The starting design is an antibody Fv modelled against 2-amino-4-hydroxy-6-hydroxymethyldihydropteridine pyrophosphokinase from Bacteroides graminisolvens. Its heavy chain (HC) lies across the target's C-terminal helical region and a neighbouring loop, while its light chain (LC) meets the target's two termini and a nearby strand. All structures and binding outcomes here are computed predictions, with no experimental measurement behind them.

Target sequence: MNTCIICLGSNDGREQNLQLARERLTEIYPSVRFSEAYLTAAEGLQNPSPFLNQVAVVHTRQTAHEVRATLKELEREAGRLPAHKQLEVIKLDADLLQFNDRVLKPADMQRSYVQRGMAQVMTNE

Starting design: VH: QVQLQESGPGLVKPSQTLSLTCSFSGFTEPEGFIADGWIRQPSGKGLEWLAYITLVDIKFYNPSLKSRLTISKDTSKNQVSLKITSVTAADTAVYFCARMTVLGLKYWGQGTLVTVSS VL: DIQMTQSTSSLSASVGDRVTITCRASQRIGYYLAWYQQKPGKAVKLLIYYADNLESGVPSRFSGSGSGTDYTLTISSLQQEDFATYFCQQLDLKNSTFGQGTKLEIK

In silico complex, binder last:
């Protein structure tokens, strides 16, 4: 079983799109656990809309490639379109941050809300 | 080569404060570290978790010892420290520091013995 | 508070034997169960994480299994370097707890 740290984010339809993501990930990955959601300011964008972020942990036999493919499809289901890129509208980002000991997004792994989220989901309760 | 090294006083008198420092070296690439921690082992006995400190300075303590424990870190020195107040003979143990990844306590020091004796 | 119990404090075996070490949690846990190997004068080594996953560089003769409250570490064919003390741990940032340890000795 591979351990995957995933971060969900949205700056448009935030709660609705995170709810969709949680429901879909639960269907695909029975082991999934979610942190609380954290509202953060937009960084490096002209669109000032804040992000709602949420950490998930998944245990799966899938490879990192297969997990990324699943997350890409999830982004598409949330209605992500090419035109949204220029408007800086993020209906859903679903990023694989870490796969076992392999850190795929090192800058993201250092963010406070990611670390707080990981502390909430990596528990035996 | 990854290395964790505990540093402590060796001998501490009862009622004093025990201070320990863990120095980290040889970590060459970003790894998914969650927290650093302290674990102790009295002679011939099992392991007892004492405290964790996360990368974002969130601190967790063993509930049975919480009132006597303080964990802190100095990121500029790559060090994590533990203080135990009001020590007794029951605090005599080998003290280990360790580094936690998403997989568990992956990296451990070799331990340092601390003896509490009058 | 979740207590971890290793009911066997020491176990004698011969090279080539299949050895099973057990660990019981006082309540059901969510698979964050790890196994560690401790040898005198050496750093503690992580063997198994998430109850059944082998850590990188650990020989394939080691395996973990279990669910709920009951977990096991198995060594399928004991080697001379496997004589050590083995600890289970329920891993939780808020309150991790270890089993008492099982010392594996040469027969």
């Amino acid at each position: 079983m591979n351990t995957c740290i995933i971060c969900l984010g949205s700056n448009d339809g935030r709660e609705q799109n995170l709810q969709l993501a949680r429901e879909r990930l639960t269907e695909i990955y029975p082991s999934v656990r979610f942190s609380e959601a954290y509202l953060t300011a937009a960084e490096g964008l002209q669109n000032p809309s804040p992000f709602l972020n949420q950490v998930a942990v998944v245990h799966t036999r899938q490879t990192a490639h297969e997990v990324r493919a699943t997350l890409k499809e999830l982004e598409r289901e949330a209605g992500r379109l090419p035109a949204h890129k220029q408007l800086e509208v993020i209906k859903l980002d679903a990023d694989l941050l870490q796969f076992n000991d392999r850190v795929l997004k090192p800058a993201d792994m250092q963010r406070s809300y990611v670390q707080r989220g990981m502390a909430q989901v990596m528990t035996n309760e | 080569q990854v290395q964790l090294q505990e540093s402590g006083p060796g001998l501490v008198k009862p009622s004093q404060t025990l201070s320990l420092t863990c120095s980290f070296s040889g970590f060459t690439e970003p790894e998914g570290f969650i927290a650093d921690g302290w674990i102790r082992q009295p002679s011939g006995k099992g392991l007892e978790w004492l405290a964790y400190i996360t990368l974002v300075d969130i601190k967790f303590y063993n509930p049975s010892l919480k009132s006597r424990l303080t964990i802190s870190k100095d990121t500029s020195k790559n060090q994590v420290s533990l203080k135990i107040t009001s020590v007794t003979a029951a605090d005599t143990a080998v003290y280990f520091c360790a580094r936690m990844t998403v997989l568990g306590l992956k990296y451990w020091g070799q331990g340092t013995l601390v003896t509490v004796s009058s | 508070d979740i207590q971890m119990t290793q009911s066997t404090s020491s176990l004698s075996a011969s090279v080539g034997d299949r050895v099973t070490i057990t660990c019981r949690a006082s309540q059901r846990i969510g698979y964050y169960l790890a196994w560690y190997q401790q040898k005198p004068g050496k750093a503690v080594k992580l063997l198994i994480y998430y109850a059944d996953n082998l850590e990188s560089g650990v020989p394939s003769r080691f395996s973990g299994s279990g669910s709920g409250t009951d977990y096991t570490l198995t060594i399928s064919s004991l080697q001379q370097e496997d004589f050590a003390t083995y600890f289970c741990q329920q891993l939780d940032l808020k309150n991790s707890t270890f089993g008492q340890g099982t010392k594996l000795e040469i027969k």

Numbering runs sequentially along each chain rather than following an antibody scheme. Binder residues carry HC or LC, and residues without a chain label belong to the target.

In CDR-H1, HC P30 rests on target P106, and HC I34 on M118 and M122. In CDR-H2, HC L55, HC V56 and HC I58 cover the helical face formed by S112, Q115 and R116. CDR-H3 sets HC V102 among T3, I5, Q98, N100 and M122, lays HC L103 against N100 and D101, and pairs HC K106 with D101 in a salt bridge. LC Y32 and LC Y50 meet target H59, LC N53 reaches M1, and residues from CDR-L1 and CDR-L3 gather around T123 and N124 in the target's tail. Each candidate is made from the incumbent, the best design so far, and compared with it.

The first candidate combines HC E31D, HC G32R, HC L55V and LC Y50F. Predicted affinity decreases sharply, and no reliable pose emerges. In the incumbent, HC G32 lies close to target Q98, V103 and M109, where an arginine may not fit. The edits also shorten the side chain on Q115 and remove a hydroxyl near H59, so no single one can be blamed.

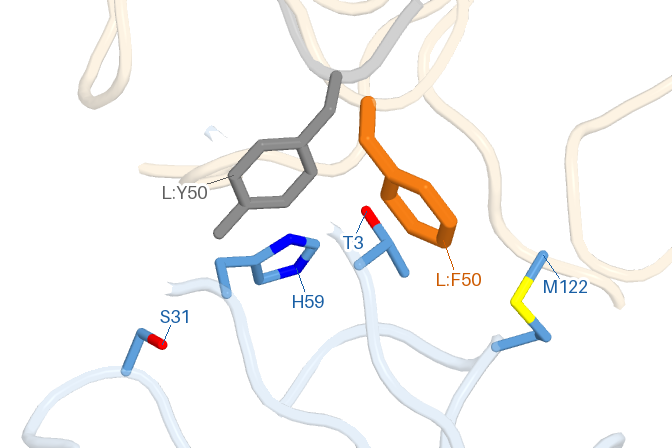
LC Y50F near target T3, S31, H59 and M122, with the old side chain gray, the new one orange and target residues blue. The close-ups each come from a single predicted structure, whose polar contacts are dashed; the text follows the consensus of the predictions, so the two can differ.

HC V56T, LC N53F, LC Q90W and LC D92Y together are predicted to be strongly deleterious. LC N53, LC Q90 and LC D92 make hydrogen bonds to the target's termini in the incumbent, and all become bulky aromatics. Lost bonds and crowding are plausible causes, although the candidate cannot be placed well enough to check.

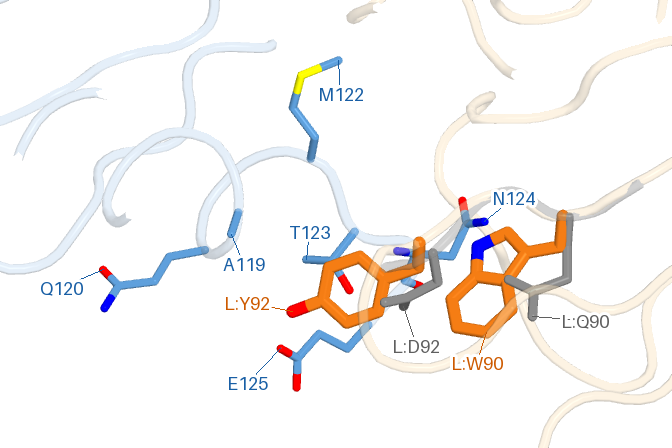
LC D92Y and LC Q90W, laid onto the earlier design's pose, near target A119, Q120 and M122 through E125.

Next come HC E31M, LC R28G, LC E55K and LC D92I, which are expected to reduce affinity. LC E55K removes a negative charge near target D101, but the lysine only grazes that residue. Meanwhile, LC I92 loses the aspartate's hydrogen bonds to T123 and the N124 backbone, and HC V102 slips off T3 and Q98. These losses may outweigh both the charge relief and some new packing elsewhere.

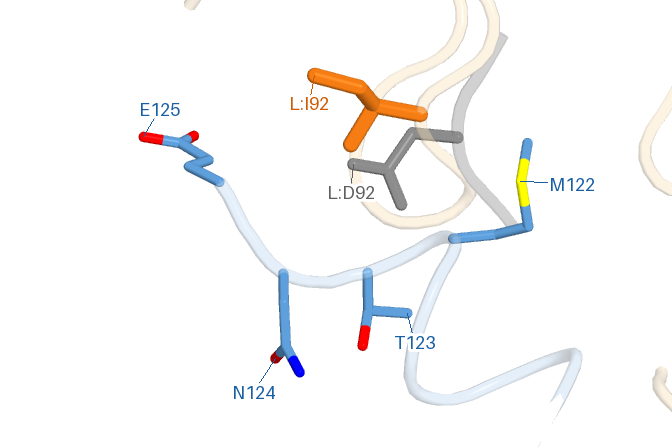
LC D92I beside target M122, T123, N124 and E125.

With HC T101K and HC V102D, predicted affinity decreases greatly, and the binding mode becomes uncertain. HC T101 only brushes target D101, whereas HC V102 occupies a partly hydrophobic patch that includes I5 and M122. Stripping water from a carboxylate to place it there is probably costly, though the lysine may also contribute.

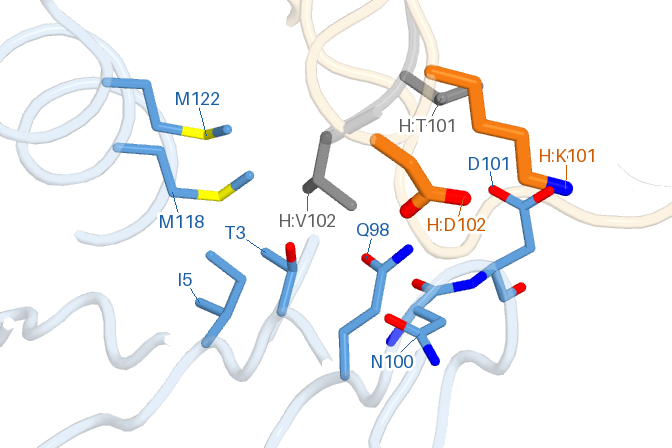
HC V102D and HC T101K, laid onto the earlier design's pose, with target T3, I5, Q98, N100, D101, M118 and M122.

The pair LC L91I and LC L93R is expected to reduce affinity severely. In the incumbent, the LC L91 backbone bonds to target N124, and LC L93 lies against A119. A β-branched residue could disturb that backbone, and arginine is a poor partner for alanine's methyl group. Without a dependable pose, both remain inferences.

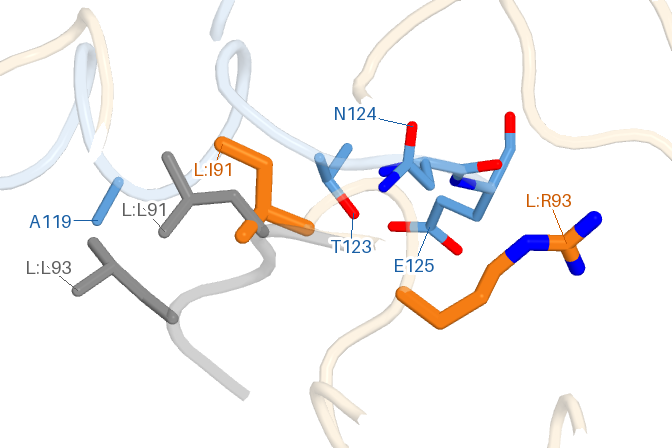
LC L93R and LC L91I, laid onto the earlier design's pose, near target A119, T123, N124 and E125.

HC L103G alone is predicted to be neutral and is not retained. Glycine gives up the leucine's packing against target N100 and D101. HC V102 also leaves M122, and LC Y32 loses its hydrogen bond to H59. A leucine lying on polar loop residues may simply add little: a visible contact need not be an important one.

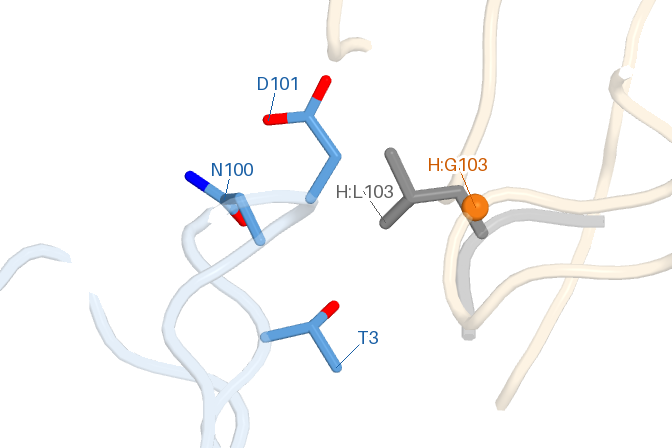
HC L103G with target T3, N100 and D101.

A candidate carrying LC Y32W, LC N53H, LC D92E and LC L93K is predicted to be deleterious. It adopts a different pose. LC W32 lies on target R80, L81 and P82, whereas the tyrosine engages H59 and the tail, and LC E92 forms a salt bridge with K85. The new contacts apparently do not repay the loss of the original arrangement.

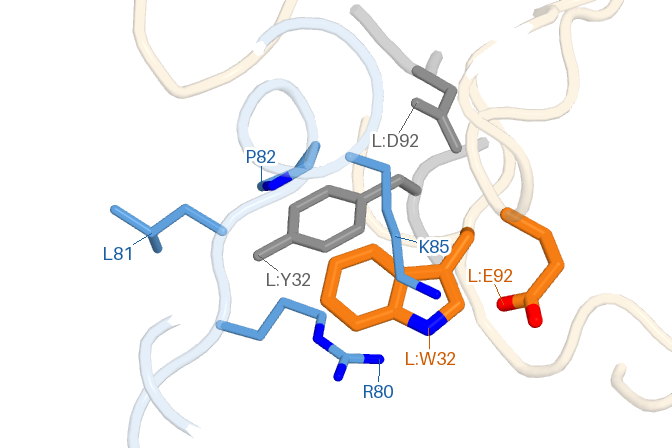
LC Y32W and LC D92E, with the old binder laid onto the new pose, near target R80, L81, P82 and K85.

The single edit HC G32D brings a large decrease in predicted affinity and leaves no trustworthy pose. Glycine sits lightly against target Q98, V103 and M109, where there may be no room for a charged side chain. The loop may also need glycine's backbone freedom. Either reading fits the earlier candidate containing HC G32R.

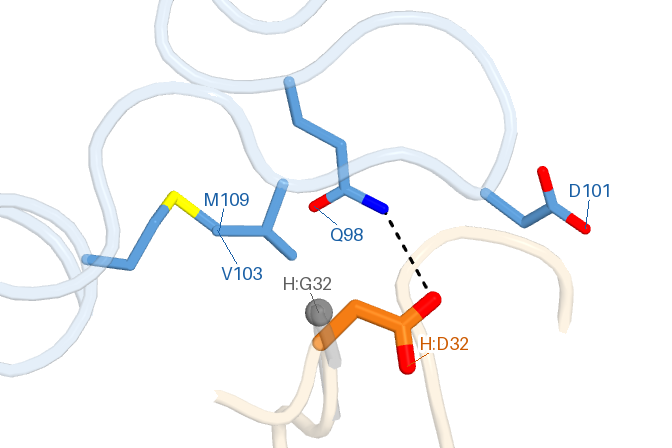
HC G32D near target Q98, D101, V103 and M109.

LC I29Q with LC D92T is predicted to be highly deleterious. Both positions hold the target's tail in the incumbent, LC I29 by packing against N124 and LC D92 by bonding to T123 and N124. Threonine can hydrogen bond but lacks aspartate's charge and shape. The candidate's placement is uncertain, and the two effects cannot be separated.

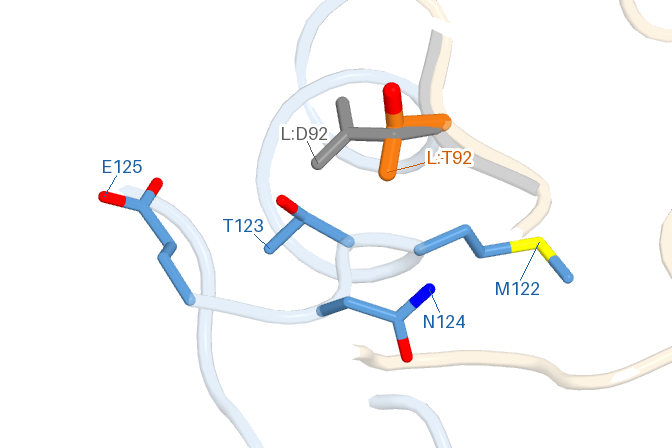
LC D92T, laid onto the earlier design's pose, beside target M122 through E125.

Predicted affinity decreases steeply with LC R28K and LC L93H, and no pose is convincing. LC R28 only skims target N124, while LC L93 supplies nonpolar contact with A119. Every polar replacement of this leucine so far accompanies a loss, which suggests a hydrophobic preference, but none is tested alone.

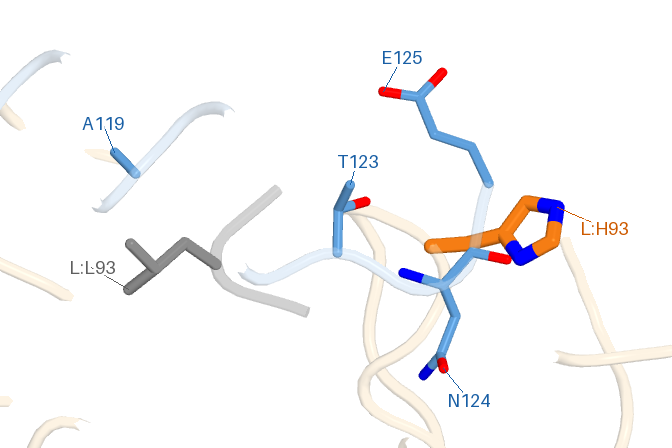
LC L93H, laid onto the earlier design's pose, with target A119, T123, N124 and E125.

HC F33N and HC K106H are together expected to reduce affinity. HC N33 keeps the phenylalanine's marginal contact with target Q115, while the shorter, mostly uncharged histidine loses the salt bridge to D101. The bridge is the visible loss, but removing an aromatic ring from CDR-H1 could matter as much or more.

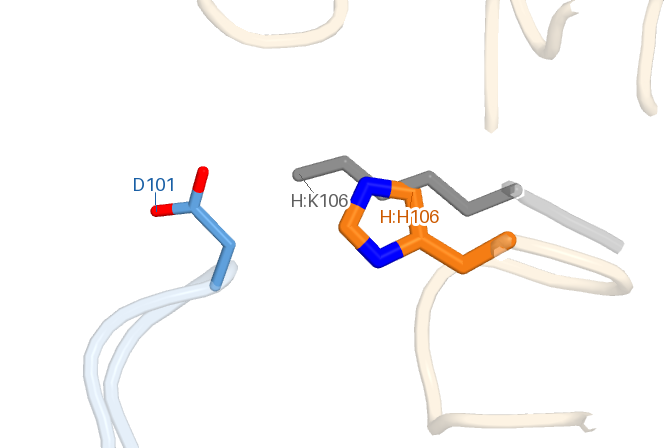
HC K106H and target D101.

HC L55Q with HC I58E is predicted to be beneficial, and this candidate becomes the incumbent. HC Q55 preserves the leucine's packing against target Q115 and adds a hydrogen bond, as one amide can with another. HC E58 has only glancing contact with R116, against which the isoleucine packs. Elsewhere, LC Y32 gains a bond to the V121 backbone and HC V102 loses M122. The glutamine is the likelier source of the gain, though it is not isolated.

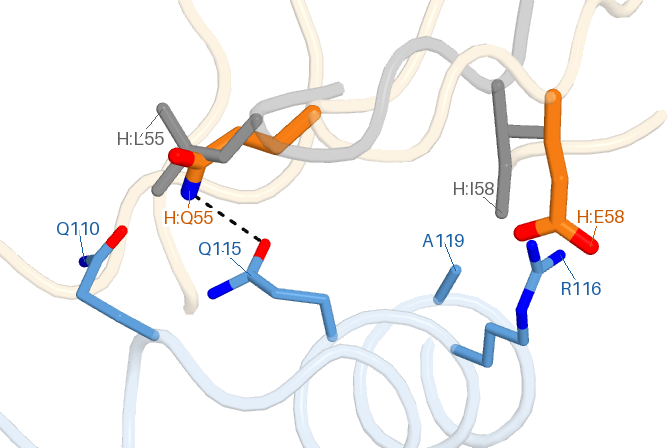
HC L55Q and HC I58E with target Q110, Q115, R116 and A119.

On this background, LC D92Y decreases predicted affinity. The tyrosine still engages target N124 through packing and backbone bonds, but the aspartate's hydrogen bond to T123 disappears, and LC I29 and LC G30 lose their hold on N124. Despite some new packing elsewhere, a small acidic side chain seems to suit the tail better than a ring.

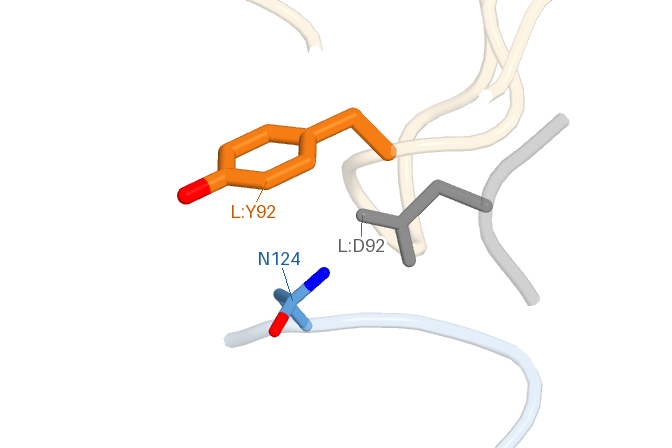
LC D92Y beside target N124, with the old binder laid onto the new pose.

HC M100R is expected to enhance affinity and is carried forward. Methionine and arginine alike scarcely reach target M122, so direct contact does not explain the result. HC V102 now packs against M118 and M122, and the HC F33 backbone bonds to Q115, while HC V56 leaves Q115 and some CDR-L1 contacts with N124 lapse. The arginine may act indirectly, by changing how the loops sit.

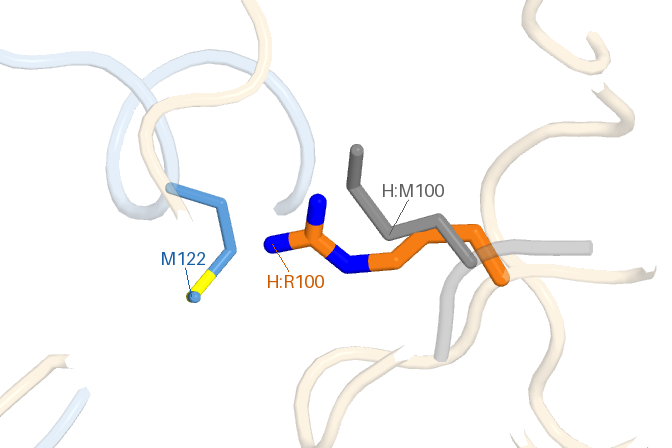
HC M100R near target M122.

With HC E31A, HC I34F, HC E58I and LC Y31I, predicted affinity increases, and all four edits enter the incumbent. HC A31 makes a backbone hydrogen bond to target Q110, replacing the glutamate's faint contact with V103. The restored HC I58 packs against R116, and LC I31 reaches H59 where the tyrosine has no stable contact. HC F34 loses the isoleucine's packing on M118 and M122, but HC F33 now lies on M118 and A119, and HC G32 takes over the backbone bond to Q115. CDR-H1 appears to resettle along the helices, and the credit belongs to the set.

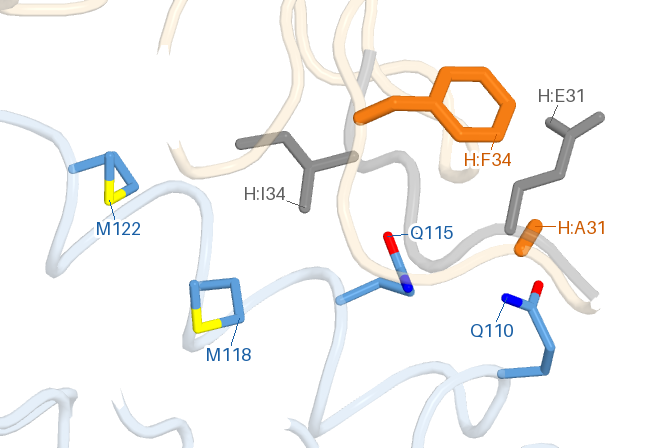
HC I34F and HC E31A with target Q110, Q115, M118 and M122.

HC V56I leaves predicted affinity essentially unchanged, so valine stays. Both side chains lie against target Q115 and R116, and the extra carbon finds no new partner.

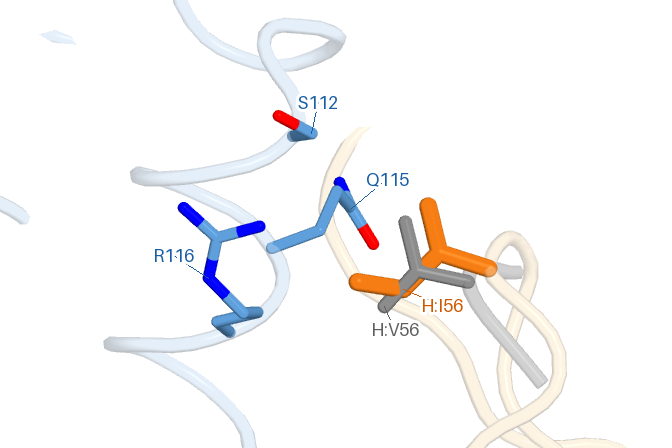
HC V56I with target S112, Q115 and R116.

HC K106A is predicted to be neutral, and the incumbent keeps its lysine. The salt bridge to target D101 vanishes, along with the packing of HC L103 on N100 and D101. Surface salt bridges often yield little because water competes for both charges. This suggests that the earlier loss with HC F33N and HC K106H has a cause beyond the missing bridge, although the backgrounds differ.

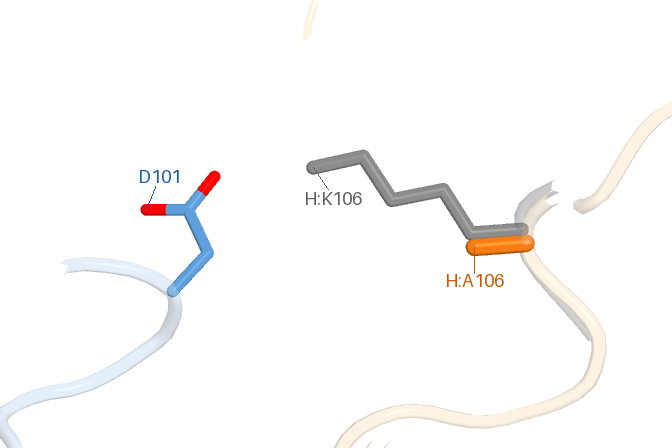
HC K106A and target D101.

The best design overall carries HC E31A, HC I34F, HC L55Q, HC M100R and LC Y31I, with HC I58 back as it is in the start. Its predicted affinity is far above that of the starting design, and its interface is modelled with confidence.

Final design: VH: QVQLQESGPGLVKPSQTLSLTCSFSGFTEPAGFFADGWIRQPSGKGLEWLAYITQVDIKFYNPSLKSRLTISKDTSKNQVSLKITSVTAADTAVYFCARRTVLGLKYWGQGTLVTVSS VL: DIQMTQSTSSLSASVGDRVTITCRASQRIGIYLAWYQQKPGKAVKLLIYYADNLESGVPSRFSGSGSGTDYTLTISSLQQEDFATYFCQQLDLKNSTFGQGTKLEIK

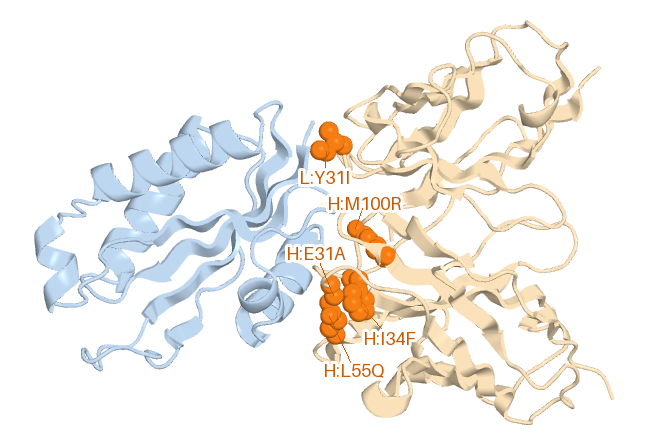
The whole final complex, with the target pale blue, the binder pale orange and side chains that differ from the start as orange spheres.

Against this target, the predictions favor a heavy chain fitted closely to the helices from P106 to M122. That means glycine at HC 32, a CDR-H1 backbone able to bond to Q110 and Q115, and probably an amide at HC 55 facing Q115. Nonpolar side chains complete the fit: HC F33 on M118 and A119, valine or isoleucine at HC 56, HC I58 on R116, and HC V102 on M122. Arginine is favored over methionine at HC 100 despite little direct contact.

On the light chain, the favored arrangement surrounds target H59 with LC I31, LC Y32 and LC Y50. It holds the C-terminal end with aspartate at LC 92, leucine at LC 93 and a salt bridge from LC K94 to E125. The contacts of HC L103 and HC K106 around D101 appear dispensable when either residue is trimmed alone. The predictions argue most directly against aspartate at HC 32 and tyrosine at LC 92. From combined edits, and so less certainly, they also discourage charge at HC 102, polar residues at LC 93, and bulky groups in place of the light chain's hydrogen-bonding side chains.